The target is the central Cas2-like domain-containing protein of the transcriptional repressor PaaX-like family, from the Parcubacteria group: MYTNSPSITNLLIATLTSGKNTRSFYRILNEREFKKYKKESVKVALSRLHKKGYVDNSPLGWSMSKKGIRRLKETNLLSYISSPFKKDSATSMIVSFDIPEVDRKIRHWLRNQLKIFGYKMLQQSLWLGPSPLPLPFLKRLEDLKIRKNVKTFKITKQNN

The starting design is a 63-residue minibinder: MKKIIKIIFKIAKKLSPDFGNLAEKEEKLIEKVKGKKISIEELFELIEEALGYDYLRIEKVKN

The site is mostly beta sheet. Target residues Lys151 to Lys157 form a strand that pairs with the binder's own, while the binder's first and third helices cover a hydrophobic patch that includes target Ile94, Leu122, Leu126, Phe153 and Ile155. None of these binders has been made or tested, so all structures and binding effects are predictions.

Each trial changes the binder and is compared with the parent, the best design so far. Residues numbered up to 63 are the binder's, and higher numbers here are the target's.

Problem: What happens with I11Y in the first helix and F44L in the third?

Solution: The calculation disfavors the pair. Tyr11 keeps the contacts with target Thr91 and Ile155 and adds a hydrogen bond to the Thr91 backbone. Leu44 still meets Ile94 and Phe153, and Ile40 gains Ser96, but Lys3 loses Leu122. An added hydrogen bond does not guarantee a better design.

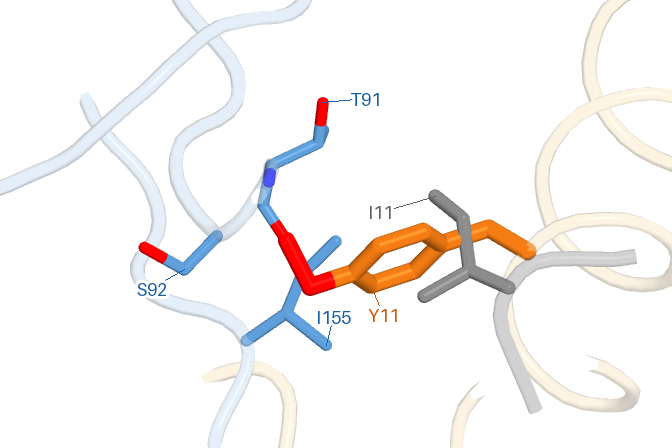
I11Y near Thr91, Ser92 and Ile155, with the old side chain gray, the new one orange and target residues blue. In every panel, a dashed line is a polar contact in that particular model; the text counts only contacts that most of the models share.

Problem: How does F44L fare with R57Q in the binder's strand?

Solution: It is strongly disfavored, and the calculation cannot place the binder reliably. In the parent, Arg57 pairs its backbone with target Thr156 and lies against Gln158. Shortening it while shrinking Phe44 may weaken both strand and helix contacts.

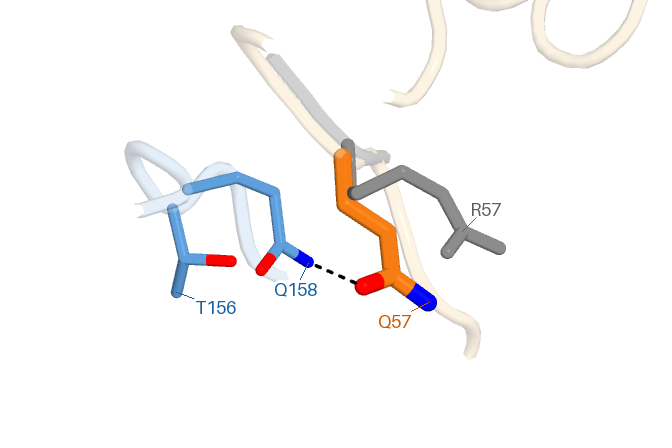
R57Q beside target Thr156 and Gln158.

Problem: What about F44V with the loop change D54N?

Solution: These are heavily disfavored, leaving the binding mode uncertain. Valine probably cannot fill the space Phe44 occupies against target Ile94 and Phe153, though removing the charge of Asp54, next to Asn160, could also contribute.

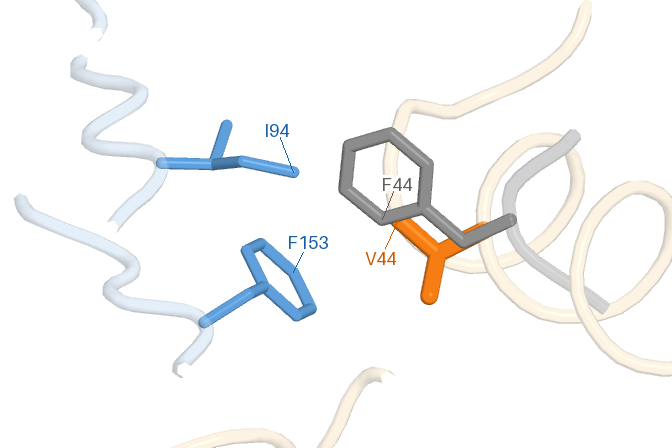
F44V with target Ile94 and Phe153.

Problem: What do E41A and F44L, both in the third helix, do together?

Solution: The calculation disfavors them by a wide margin and finds no dependable arrangement. Alanine cannot make Glu41's salt bridge to target Lys151. Both original side chains also touch Phe153, so trimming them may leave that ring poorly covered.

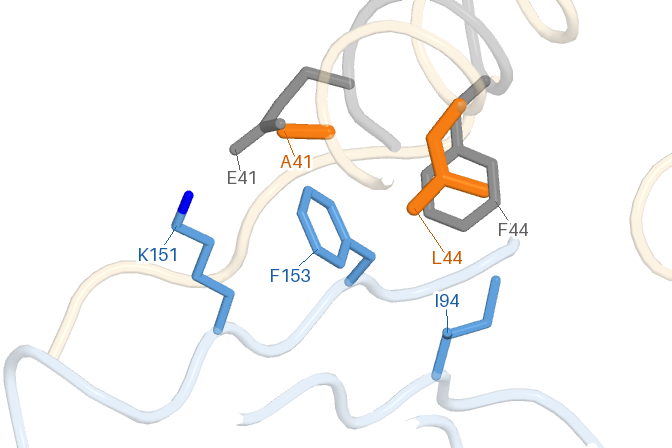
F44L and E41A near target Ile94, Lys151 and Phe153.

Problem: What follows from I4T in the first helix and E59L in the strand?

Solution: The calculation favors this variant, which becomes the parent. Thr4 gives up target Leu126 but keeps Leu122 and hydrogen-bonds to Gln123. With both a methyl and a hydroxyl, threonine seems suited to this border between greasy and polar surface. Leu59 preserves the backbone pairing with Lys154. Meanwhile Phe44 reaches Leu126, and Lys3 bonds to the Met121 backbone. Either change could account for the gain.

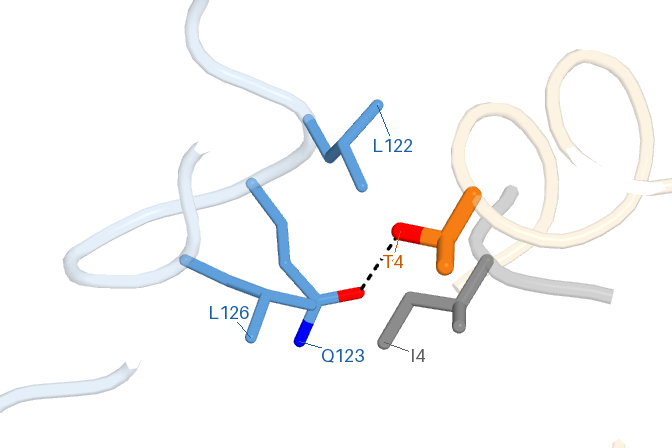
I4T among target Leu122, Gln123 and Leu126.

Problem: How do L43H in the third helix and Y55D in the loop compare?

Solution: They are sharply disfavored, with no trustworthy placement of the binder. Leu43 only grazes target Gln123, and Tyr55 bonds to Gln158 through its backbone. Replacing these bulky residues with more polar ones might disturb the binder's own fold, but the contacts do not settle it.

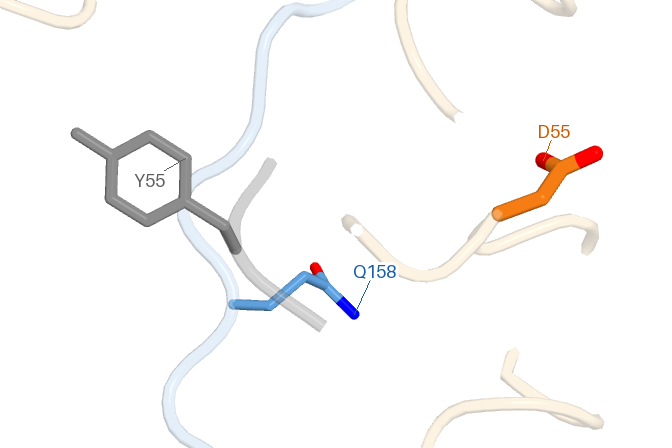
Y55D near target Gln158, with the variant laid onto the parent's pose.

Problem: What is the effect of T4N and I7L, a helical turn apart?

Solution: The calculation strongly disfavors them. Asn4 loses target Leu122 and the hydrogen bond to Gln123, which it now merely brushes. Leu7 spreads from Leu122 to Gln123 and Leu126, while Phe44 loses Leu126 and Lys3 its bond to Met121. Polarity alone seems insufficient at position 4, although Leu7 may also be displacing its neighbors.

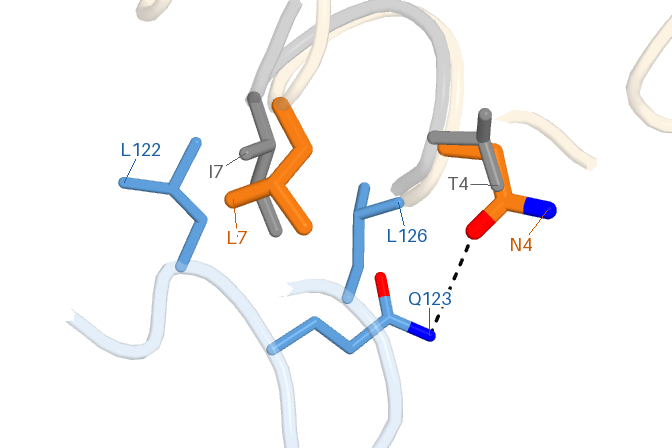
I7L and T4N by target Leu122, Gln123 and Leu126, with the old binder laid onto the new pose.

Problem: What if L15V, at the end of the first helix, accompanies L59E?

Solution: This combination is disfavored. Val15 still touches target Lys157 but loses the backbone hydrogen bond to it. Glu59 stays paired with Lys154, while Val61 loses a hydrogen bond to Thr152. Putting an acid back beside a target lysine brings no evident reward.

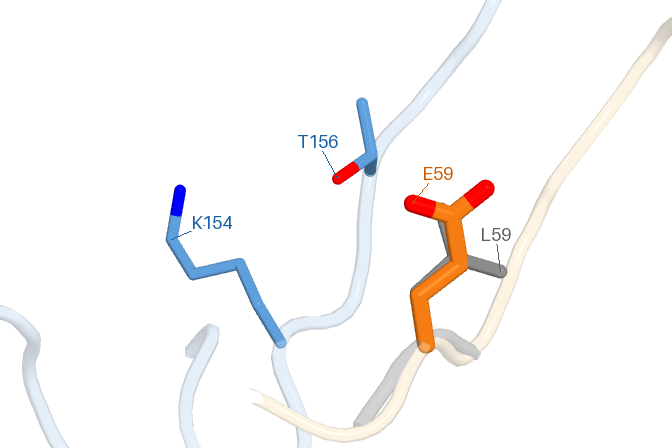
L59E alongside target Lys154 and Thr156.

Problem: How does the design respond to I8V in the first helix and N63S at the C terminus?

Solution: The calculation counts heavily against it. Val8 loses isoleucine's faint contact with target Ile94. Asn63 rests on Leu138 and hydrogen-bonds to Arg147, but the shorter serine hardly reaches either. Thr4 also shifts from Leu122 to Leu126, which Phe44 loses, suggesting that the helices settle differently.

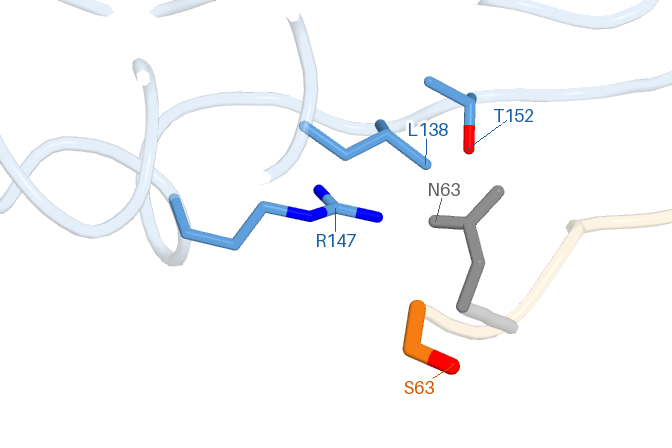
N63S near target Leu138, Arg147 and Thr152.

Problem: And N63S combined with F44L?

Solution: This is strongly disfavored, and the complex cannot be modelled with confidence. The parent's Phe44 spans target Ile94, Leu126 and Phe153, a broad surface for leucine to cover. Shortening Asn63 may also loosen the tail from Arg147.

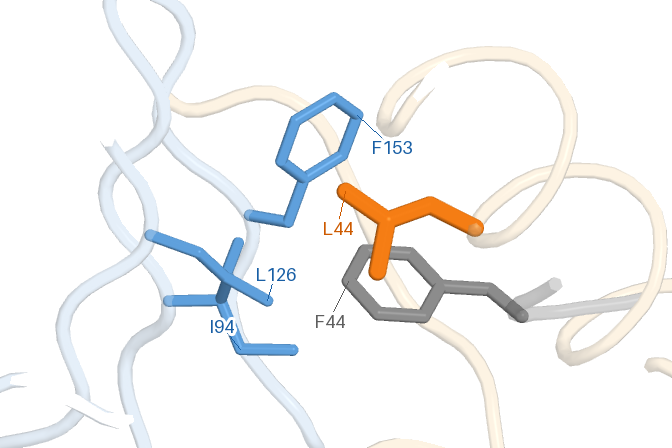
F44L facing target Ile94, Leu126 and Phe153.

Problem: What comes of L15A with L59N?

Solution: The calculation disfavors this variant. Like valine, Ala15 keeps touching target Lys157 without the backbone hydrogen bond. Asn59 remains paired with Lys154, and Lys60 gains Lys151. Asparagine generally suits strands less well than leucine, so the cost could come from either position.

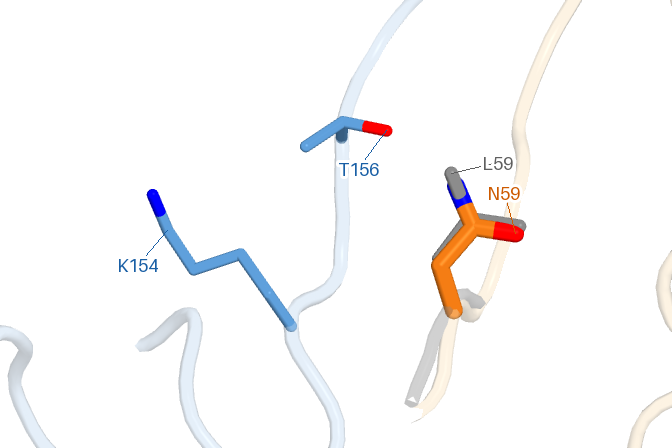
L59N next to target Lys154 and Thr156.

Problem: Where do D54G in the loop and I58L in the strand lead?

Solution: They are greatly disfavored, and no convincing complex emerges. Asp54 only skims target Gln158 and Asn160, while Ile58 sits lightly against Ile94 and Phe153 to Ile155. Glycine adds flexibility and leucine lacks isoleucine's strand-favoring beta branch, so the pairing segment may be less well organized.

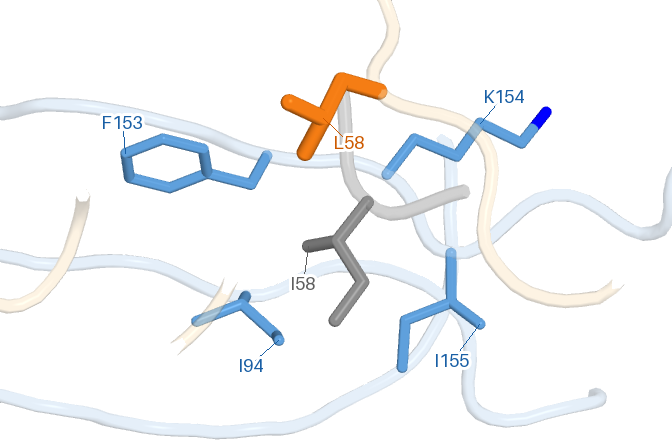
I58L near target Ile94, Phe153, Lys154 and Ile155, with the variant laid onto the parent's pose.

Problem: How do the loop changes Y53N and Y55E fare?

Solution: The calculation strongly disfavors them. Locally little moves: Asn53 stays marginally in touch with target Gln158, and Glu55 keeps its backbone bond there. Farther away, Lys3 loses its bond to Met121, Thr4 loses Leu122 and Phe44 loses Leu126. One or both tyrosines may help position the helices.

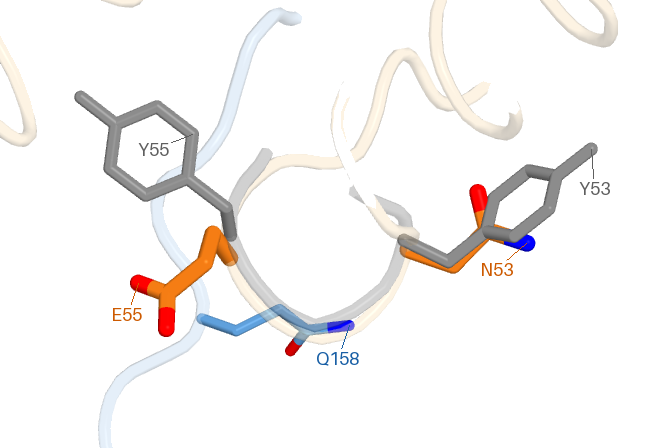
Y55E and Y53N beside target Gln158.

Problem: What do K3Y and I11V do in the first helix?

Solution: They are favored by the calculation and carried forward in the new parent. Tyr3 stays against target Leu122 without lysine's hydrogen bond to Met121. Val11 releases Leu128 but keeps Ile155, which Ile8 and Leu15 now join, as Leu15 moves off Lys157. The smaller valine may let the helix close around Ile155, and a ring may suit Leu122, but their contributions cannot be separated.

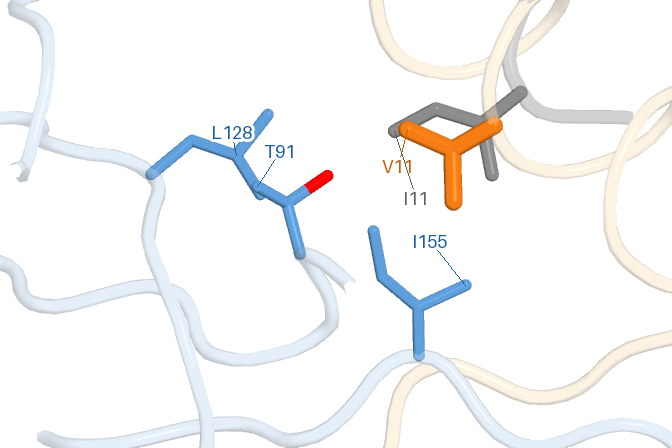
I11V among target Thr91, Leu128 and Ile155.

Problem: What happens when Y55G is paired with L59E?

Solution: The result is disfavored. The backbone bonds to target Gln158 and Lys154 survive, yet Ile8 and Leu15 both leave Ile155. Side chains along the pairing segment may therefore influence how the helix sits.

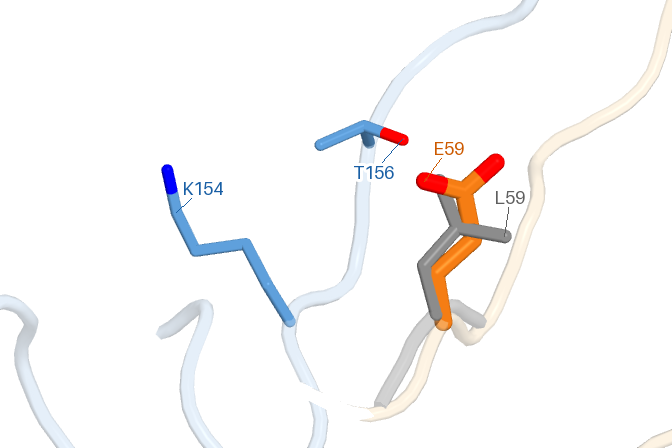
L59E by target Lys154 and Thr156.

Problem: What about the adjacent strand changes I58L and L59E?

Solution: The calculation disfavors them severely, and the binder's position becomes uncertain. In the parent, Ile58 leans on target Phe153 and Leu59 pairs with Lys154. Altering both may unsettle the middle of the shared sheet.

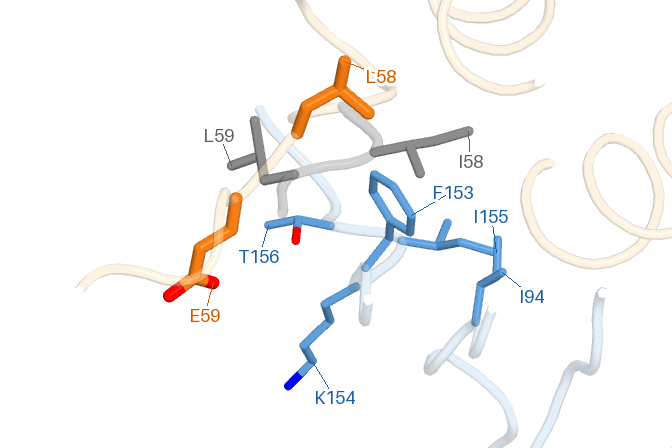
L59E and I58L near target Ile94, Phe153, Lys154, Ile155 and Thr156, with the variant laid onto the parent's pose.

Problem: How do L51I in the third helix and V61I just past the strand compare?

Solution: The calculation is essentially indifferent, and the parent stays. Neither residue at position 51 engages the target consistently. Ile61, beta-branched like valine, keeps the contacts with target Met93, Thr152, Phe153 and Lys154, including the backbone pairing. Leu15 loses Ile155 at no clear net cost.

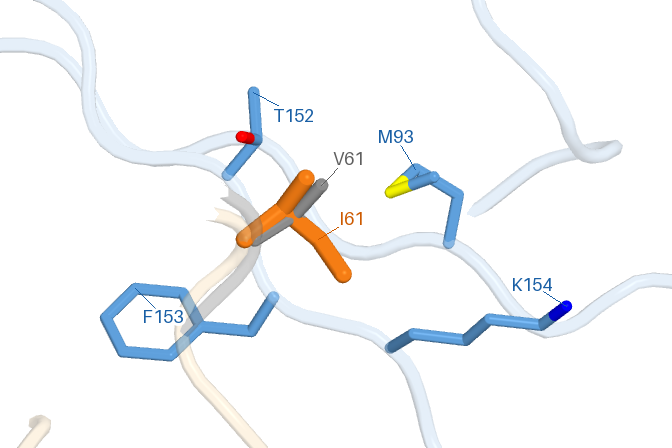
V61I against target Met93, Thr152, Phe153 and Lys154.

Problem: What is the effect of P17D, in the loop after the first helix, with L59E?

Solution: It is heavily disfavored. Position 17 stays off the interface and Glu59 still pairs with target Lys154, but Thr4 loses Leu122 while Ile8 and Leu15 lose Ile155. Proline's rigidity may help hold the helix in place, although the Ile155 losses also accompanied L59E when it came with Y55G.

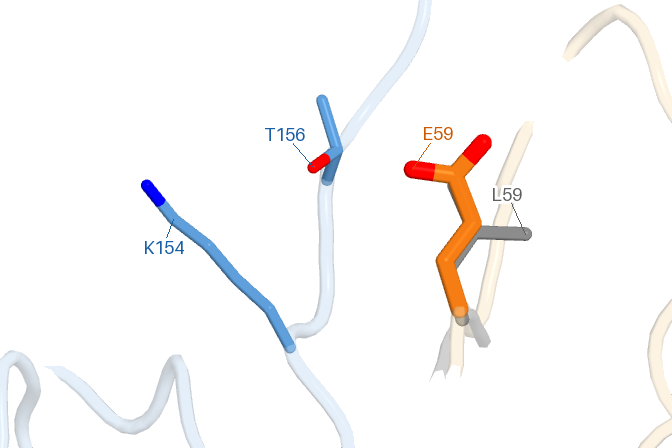
L59E with target Lys154 and Thr156.

Problem: How does Y55G fare alongside I58L?

Solution: The calculation strongly disfavors the pair. Gly55 keeps its backbone bond to target Gln158, but Leu58 contacts Ile155 in place of Phe153. Ile8 moves from Ile155 to Ile94, Leu56 gains Lys157, and Ile40 loses Leu126 and Phe153. The packing appears to reorganize, pulling part of the third helix off the hydrophobic patch.

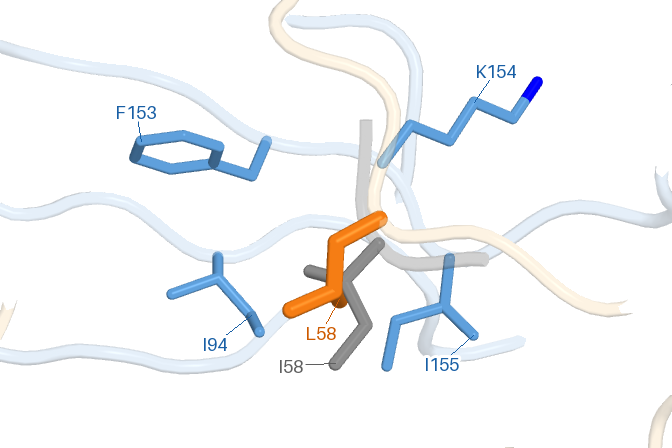
I58L among target Ile94, Phe153, Lys154 and Ile155.

The best design overall carries K3Y, I4T, I11V and E59L. The calculation favors it greatly over the start and models its interface with confidence: MKYTIKIIFKVAKKLSPDFGNLAEKEEKLIEKVKGKKISIEELFELIEEALGYDYLRILKVKN

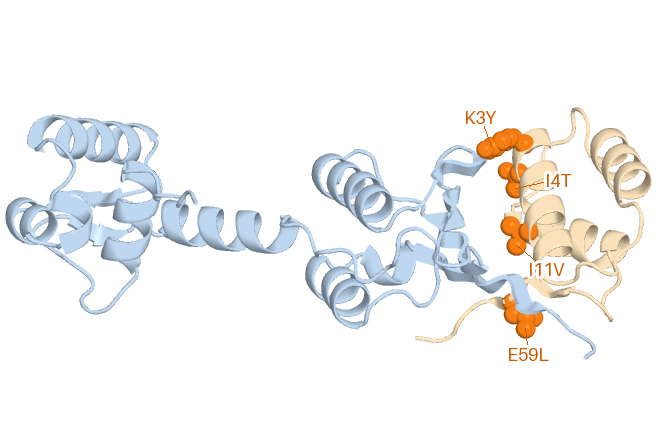
The whole final complex, with the target pale blue, the binder pale orange and side chains that differ from the start as orange spheres.

The predictions favor a binder that extends the target's sheet and covers the hydrophobic surface beside it. Binder positions 55, 57, 59 and 61 pair through their backbones with target Gln158, Thr156, Lys154 and Thr152. The preferred strand has isoleucine at 58, against Phe153, and leucine at 59, with valine or isoleucine following at 61.

In the third helix, the favored arrangement puts Ile40 and the large ring of Phe44 over target Leu126 and Phe153, with Phe44 also reaching Ile94 and the acidic Glu41 meeting Lys151. In the first, Tyr3, Thr4 and Ile7 surround target Leu122, with the small polar Thr4 bonding to Gln123, while the aliphatic Ile8, Val11 and Leu15 gather around Ile155.

The predictions argue against shrinking Phe44 or Leu15, putting leucine at 58 or a polar residue at 59, replacing Tyr55 with glycine or an acid, and swapping Asn63 for serine. Each was tried only alongside another change, so these are recurring patterns rather than isolated effects. Intact backbone pairing is not enough, since several disfavored variants keep it while their helices lose contact with the hydrophobic patch.